Scientist: The surface this minibinder covers spans helices, strands and loops of a peptidase C39-like family protein from Leptospira.

The target is: MQADHAGATPRDPSKQMVDDMLSTALGKGILNRNNHTSGGTELQTYDGNEMLNKEYGLTQHMLNKQEGLSFNDKKAAIQQAIQNGHIVNAGGTFNVAGVGAHRNAIVGYDSKGWIVFDPYGDANTKGYKGNGMFAHYEYGKFNLGGNQAYYVTKD

The 63-residue starting binder is: MDEEEEEAVEIMLRQQRRLEEGGVSFKRLTEEQARELARLNREVLPAGRPDAFPLLATAVLAR

A model of the two together, with the target as the first chain:
Amino acid sequence: MQADHAGATPRDPSKQMVDDMLSTALGKGILNRNNHTSGGTELQTYDGNEMLNKEYGLTQHMLNKQEGLSFNDKKAAIQQAIQNGHIVNAGGTFNVAGVGAHRNAIVGYDSKGWIVFDPYGDANTKGYKGNGMFAHYEYGKFNLGGNQAYYVTKD
Amino acid sequence: MDEEEEEAVEIMLRQQRRLEEGGVSFKRLTEEQARELARLNREVLPAGRPDAFPLLATAVLAR
């Protein structure tokens, strides 16, 4: 099957992936219509992400637990996953331009920070503007990677 | 052919080459993976759900 090259694909092949996954989330009670309200958005939580990933035949692997790990331990776990060829979904607390808790896809790192895909833009810019693809966030900024980080594998 | 998608792919691949030349450790994207990510990024903007992108990206590129 051609889908074996890529990870998840739409469950309804007539939909784009974003519409398919959001529809699945609504149907499973993971998301509600007013997800701008506090506390109701499971797209930002590890558990909500895991529920959706399971619907697409994916196993979610936690890289950092909050208990007992230093920032350097959490950093090393994410770096290792990237070296192993994974993309890491990592939470942070940005507090920039009205954005608080926010997840990024971490795709790389260097000696100073993370290389991310941030669809909100580049958080280093005034007003969270610019192109956030391959944005660079220094270690320790925005607490990125300090909250539950994960990668997924096909079942 | 979608000209906006091709532009997004070109931008992503150019950024990747710059990072590779600088010795940055990251997941190397194939052209096909970059195309999937560019398509996803463009999908989340019209849907008003940029917060869904990290989940979608990790899911569609899972191994």

Colleague: The structures and the effects of binder mutations are all computed predictions, assessed at the interface rather than measured. Each mutant is built on, and compared with, the incumbent, the best design so far.

Scientist: Does L40N bind less well than the starting design?

Colleague: Yes, far less well in the prediction. Binder L40, in helix 2, rests against target M17, and with asparagine there the binder has no reliable placement. A polar amide probably suits that greasy neighbour poorly.

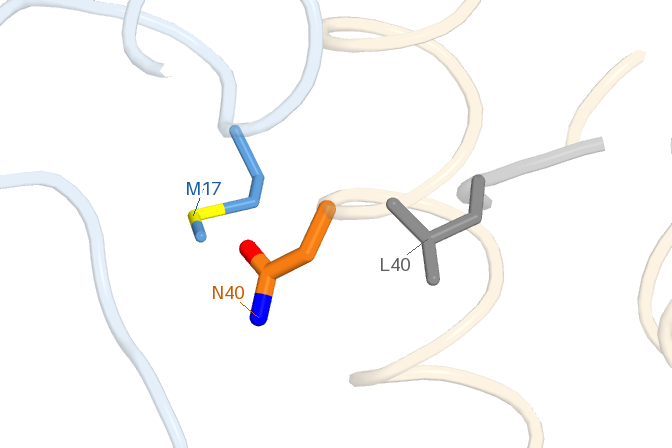
L40N overlaid on the earlier pose beside target M17, with the old side chain gray, the new one orange and target residues blue. In every panel, a dashed line is a polar contact in that particular model; the discussion ignores those that don't recur across predictions.

Scientist: Does Q15R with P54A hold the target more tightly?

Colleague: Seemingly yes; its predicted grip tightens, and it becomes the incumbent. In helix 1, binder R15 keeps glutamine's contact with target F134 and adds hydrogen bonds to target N131 and the M133 backbone. In helix 3, binder A54 stays against target R103 and N104 and gains a backbone hydrogen bond to N89. Either mutation could be responsible.

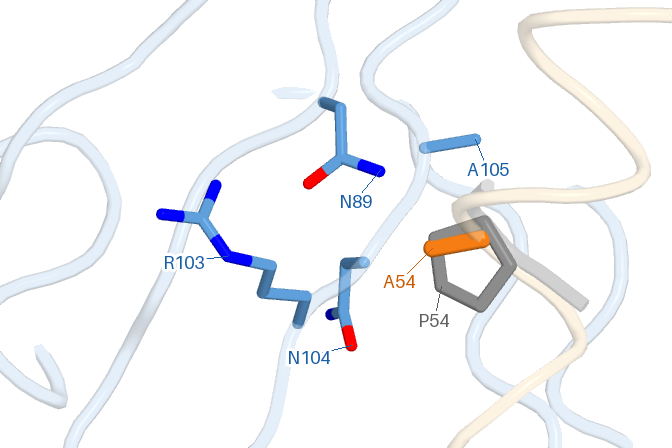
P54A beside target N89, R103, N104 and A105.

Scientist: Is F53I going to bind worse?

Colleague: Yes, it is expected to be far worse. Binder F53, in helix 3, spans target F117, P119 and M133, whereas isoleucine reaches only P119. Helix 2 also loses contacts. The broad aromatic ring apparently fills a hydrophobic patch that a smaller, branched side chain cannot.

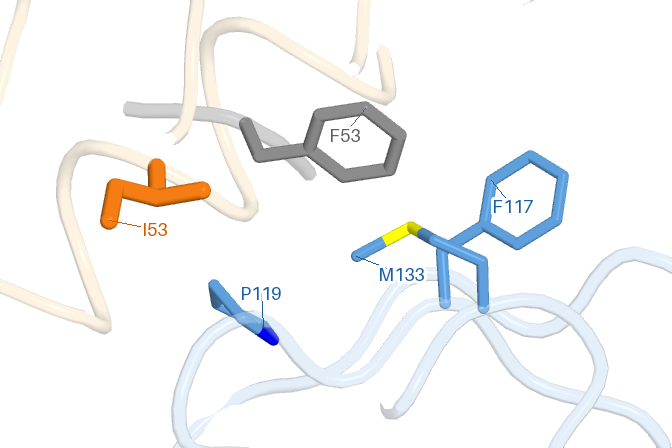
F53I beside target F117, P119 and M133.

Scientist: What does K27R do to binding strength?

Colleague: Predicted strength increases, so it is carried forward. Both versions of this binder loop residue lie against target I87 and hydrogen-bond to the backbones of G85 and V107. The contacts don't explain the gain.

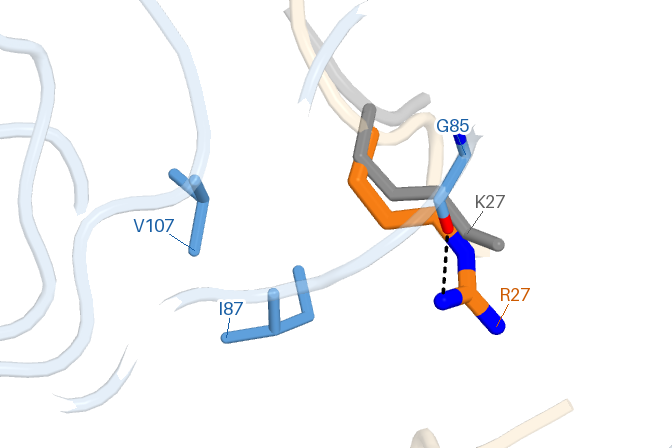
K27R beside target G85, I87 and V107.

Scientist: What is the consequence of the reversal A54P?

Colleague: None, as modelled, so alanine stays. Proline keeps the contacts with target R103 and N104 and adds P119. Since either residue serves here, the earlier paired gain probably comes from Q15R.

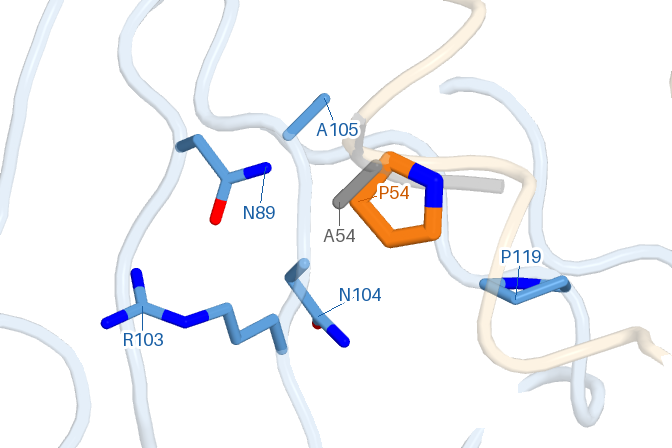
A54P beside target R103, N104 and P119.

Scientist: How would you categorise S25Y, L45V and R49T together?

Colleague: Affinity-reducing, by prediction. In the binder's loops, Y25 adds contacts with target I82 and Q83, but T49 loses arginine's hold on target H36 while keeping L22. In helix 2, binder V45 gives up a faint contact with target P119. Losing target H36 may matter, though no mutation is isolated.

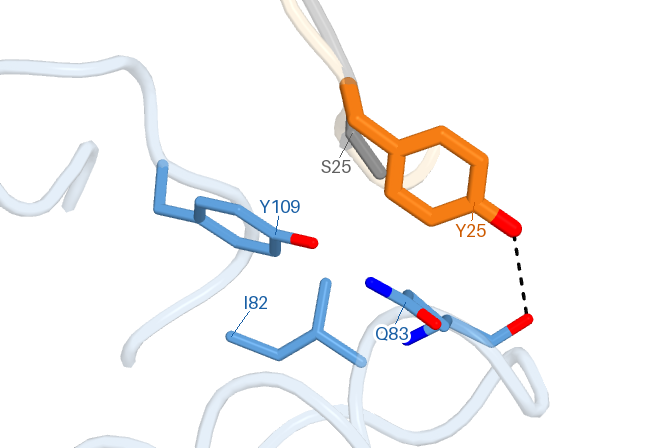
S25Y beside target I82, Q83 and Y109.

Scientist: Does the R27H, L40I and D51A mutant bind less well than the incumbent?

Colleague: No, just as well in the model, and the incumbent stays. Binder H27 preserves arginine's contacts, and A51, like aspartate, meets target Q44. Binder I40 sits against target V18, which leucine only grazes in the incumbent. Unlike asparagine, it keeps the position hydrophobic, which may be why it is tolerated.

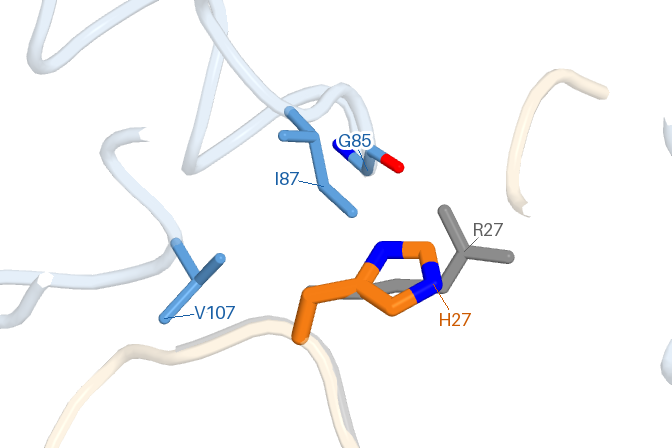
R27H beside target G85, I87 and V107.

Scientist: Does S25E with L55A hold on more tightly?

Colleague: Seemingly not; the computed grip stays similar, and neither is kept. Binder E25 retains the backbone hydrogen bond to target Y109 and also reaches Q83. In helix 3, binder A55 gives up leucine's packing against target M21, N49 and L52. That packing may be dispensable, or its loss may be offset.

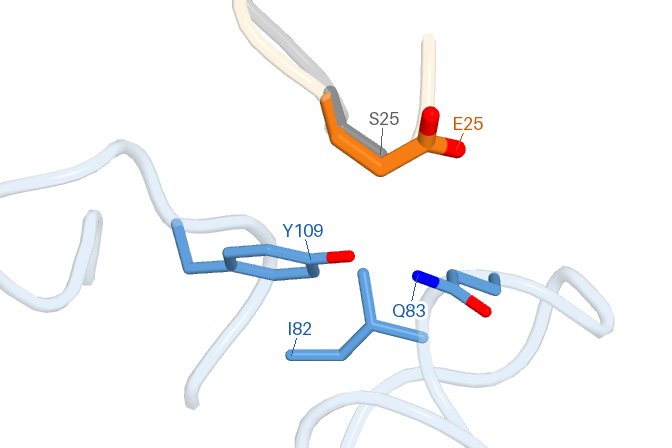
S25E beside target I82, Q83 and Y109.

Scientist: Will F26L, L56F and R63W together bind worse?

Colleague: Yes, far worse by prediction. The pose shifts: binder position 56 leaves target M17, V18 and M21 for F117, P119 and M133. The binder's terminal W63 loses the backbone hydrogen bond to target K154, although loop residue L26 adds target V107 and I115. Phenylalanine may be too bulky for leucine's site, but the causes can't be separated.

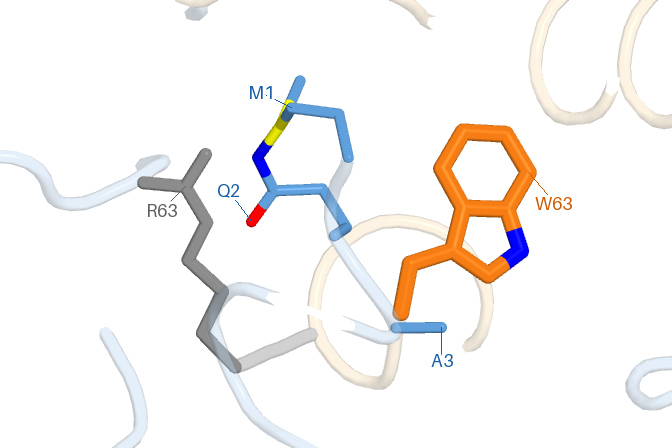
R63W near target M1, Q2 and A3, with the old binder overlaid on the new pose.

Scientist: What is the impact of Q16E, F26L and L40Y on binding strength?

Colleague: Predicted strength falls sharply, and no dependable complex emerges. In the incumbent, binder Q16 and F26 both lean on target F134, while binder L40 skims target M17 and V18. Added charge, a lost ring or extra bulk could each disturb that fit.

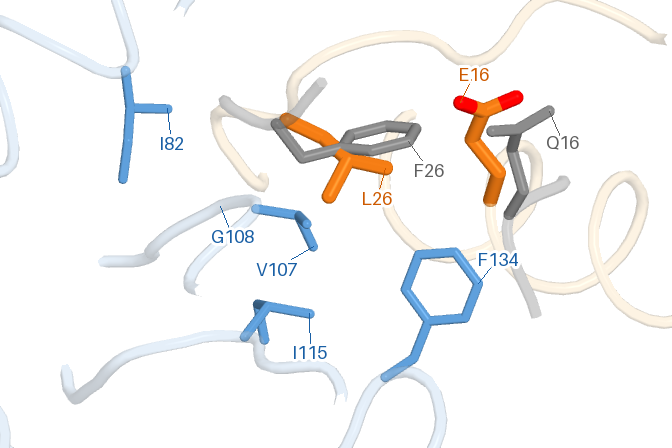
F26L and Q16E near target V107, I115 and F134.

Scientist: Give me a verdict on R15Q with A62L.

Colleague: Decline, and a large predicted one. Binder Q15 still touches target F134 but loses the hydrogen bonds to N131 and M133. Near the binder's end, L62 settles against target L58, V152, T153 and K154, where alanine makes little contact. This fits an important role for binder R15, though A62L may contribute.

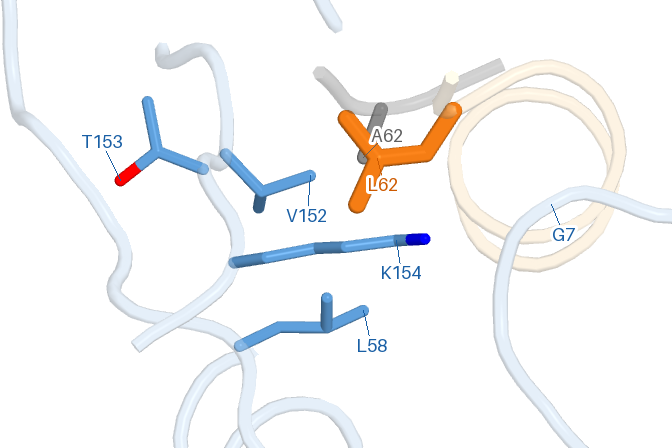
A62L beside target L58, V152, T153 and K154.

Scientist: Do L37D, F53D and V60I together enhance affinity, reduce it or leave it alone?

Colleague: They greatly reduce modelled affinity, leaving the binder's position uncertain. In the incumbent, binder L37 and F53 both cover target F117, and binder V60 meets target G7 and M17. Burying two carboxylates against a hydrophobic patch is probably costly, since they must shed their water.

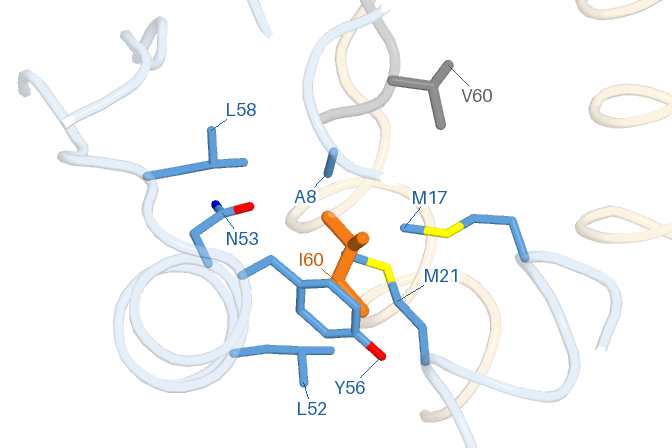
V60I overlaid on the earlier pose, near target A8, M17 and M21.

Scientist: Does the R27W, E36H and L55Q mutant bind less well?

Colleague: Yes, less well, as computed. Binder W27 keeps the backbone pairing with target V107 but loses the hydrogen bond to G85. Binder Q55 trades hydrophobic contact with target M21 and L52 for hydrogen bonds to N49 and N53. Binder position 36, previously free of the target, now brushes its M17. The new polar bonds apparently don't repay the losses.

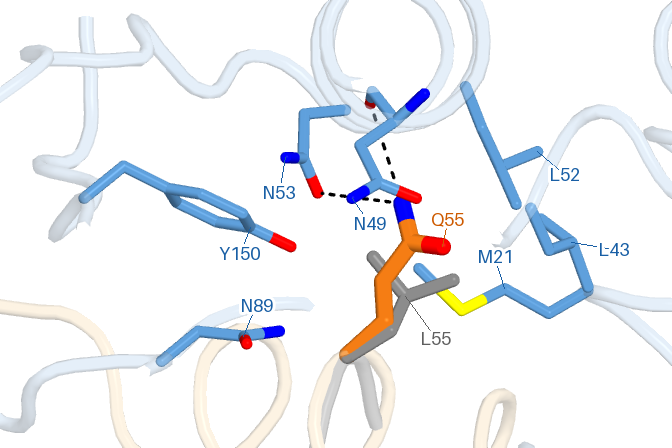
L55Q beside target M21, N49, L52 and N53.

Scientist: Does R49N grip more tightly?

Colleague: Seemingly not; its predicted grip loosens. Binder R49 lies along target L22 and H36 and hydrogen-bonds to the latter's backbone, while asparagine touches only target L31. Arginine's reach probably matters, which also fits the mutant carrying R49T.

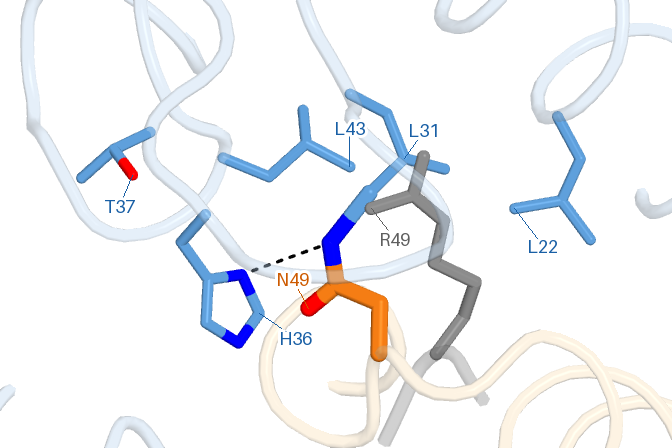
R49N beside target L22, L31 and H36.

Scientist: Is the R27K, P50V and A59L mutant going to bind worse?

Colleague: Yes, worse is the expectation. Binder K27 here lacks the hydrogen bond to target G85. In helix 3, binder V50 adds target P119, while binder L59 reaches target M21 and L58 but loses its backbone bond to A8. Undoing the favorable K27R may account for some of the drop.

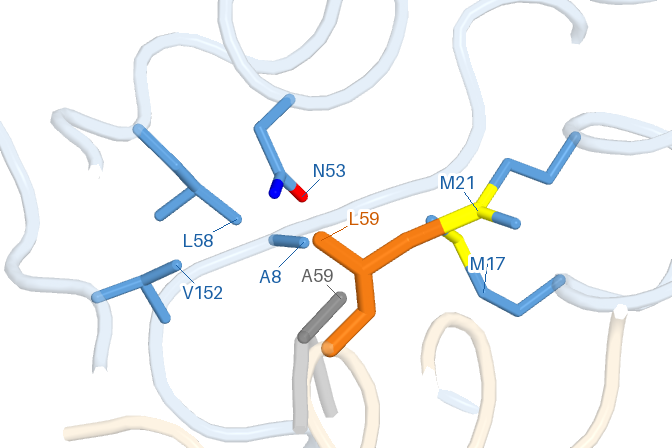
A59L beside target A8, M21 and L58.

Scientist: How do V24I, E36Q and L37V affect binding strength?

Colleague: Computed strength increases, and all three join the incumbent. Binder loop residue I24 still meets target I115. In helix 2, binder V37 still meets target F117, and binder Q36, like glutamate, has no lasting target contact. A subtly better fit or the removed charge might help, but the contacts leave the reason open.

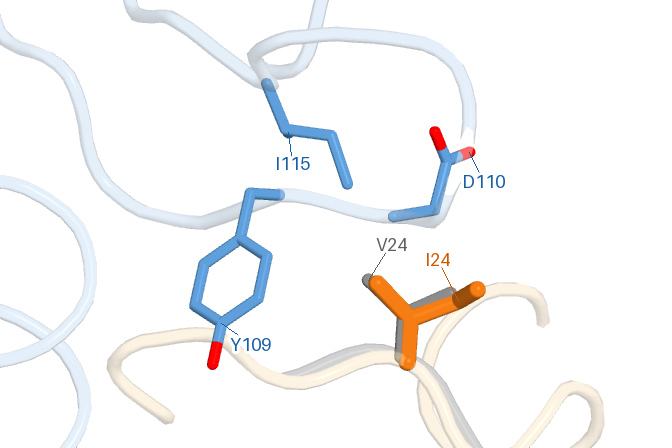
V24I beside target Y109, D110 and I115.

Scientist: What follows from E43L with A47L?

Colleague: Nothing, by prediction, so the incumbent stands. In helix 2, binder position 43 moves from target V18 to D19, and binder L47 just reaches target L22, where alanine has no stable contact. The added hydrophobic surface probably gets little burial.

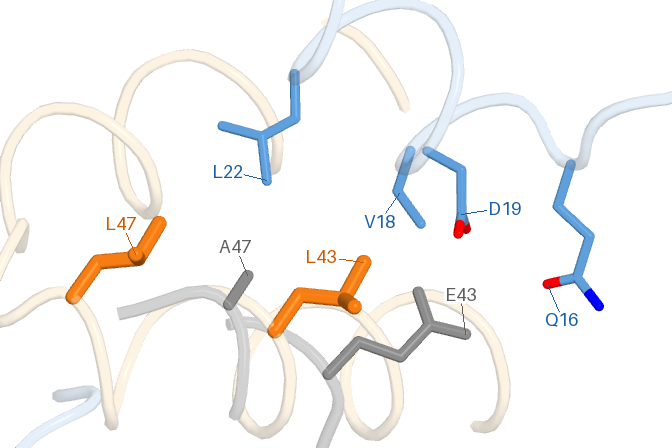
E43L and A47L near target V18, D19 and L22.

Scientist: Which category fits P46A, P50L and A59G?

Colleague: Affinity-neutral in the model, and they aren't kept. Binder position 46 stays off the target, binder L50 adds target P119 to its contact with Y120, and binder G59 preserves the backbone bond to target A8. That bond needs no side chain, which may explain why glycine serves.

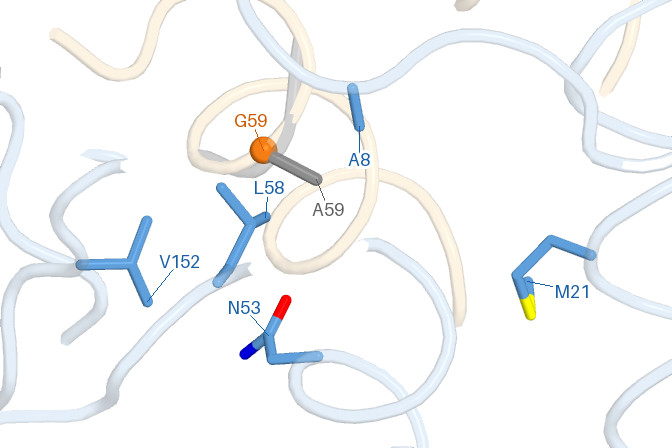
A59G beside target A8, M21 and L58.

Scientist: Does the R15N, S25V and L55A mutant bind less well?

Colleague: Yes, it is predicted to. Binder N15 keeps target F134 but loses the hydrogen bonds to N131 and M133. Binder V25 retains target Y109 and adds Q83, while binder A55 again gives up leucine's packing. Since L55A is tolerated alongside S25E, R15N is the likelier cause, though it isn't isolated.

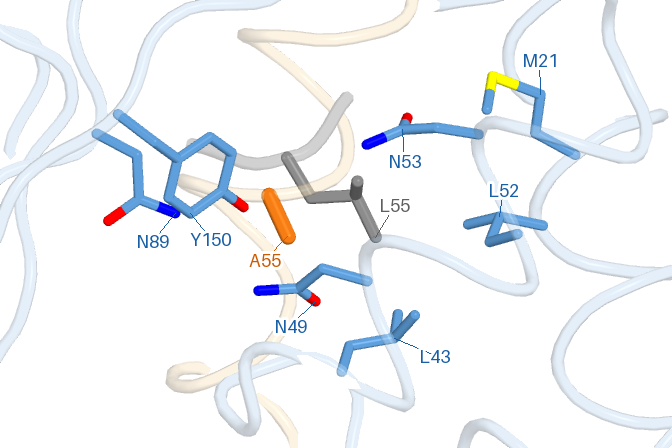
L55A beside target M21, N49 and L52.

Scientist: Which design comes out best overall?

Colleague: The one carrying Q15R, V24I, K27R, E36Q, L37V and P54A. It is predicted to bind far better than the start, with a confidently modelled interface.

Its sequence is: MDEEEEEAVEIMLRRQRRLEEGGISFRRLTEEQARQVARLNREVLPAGRPDAFALLATAVLAR

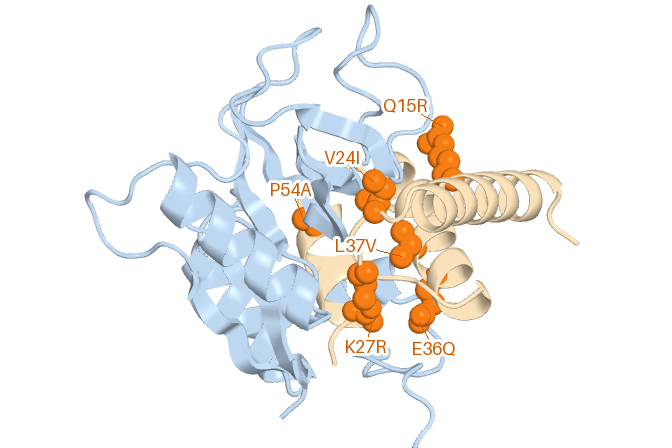
The whole final complex, with the target pale blue, the binder pale orange and side chains that differ from the start as orange spheres.

Scientist: So what does this target want from a binder?

Colleague: The predictions favor hydrophobic cover over target I115, F117, P119, M133 and F134. That means an aromatic ring at binder position 53, supported by binder M12, L19 and F26 and aliphatic side chains at 24 and 37. They also favor arginine at binder positions 15, 27 and 49, hydrogen-bonding to the target loops around N131, G85 and H36 respectively, although histidine appears tolerated at 27.

Backbone hydrogen bonds from binder positions 25, 27, 59, 60 and 63 complete the modelled interface. A small residue at 59 preserves its bond, and leucine at 56 fits against target M17, V18 and M21.

The clearest things to avoid in the binder, each predicted to weaken binding alone, are asparagine at 40 or 49 and isoleucine at 53. Combined mutations also argue, less directly, against shortening binder R15, replacing its F26, enlarging its L56, or placing acidic side chains against target F117.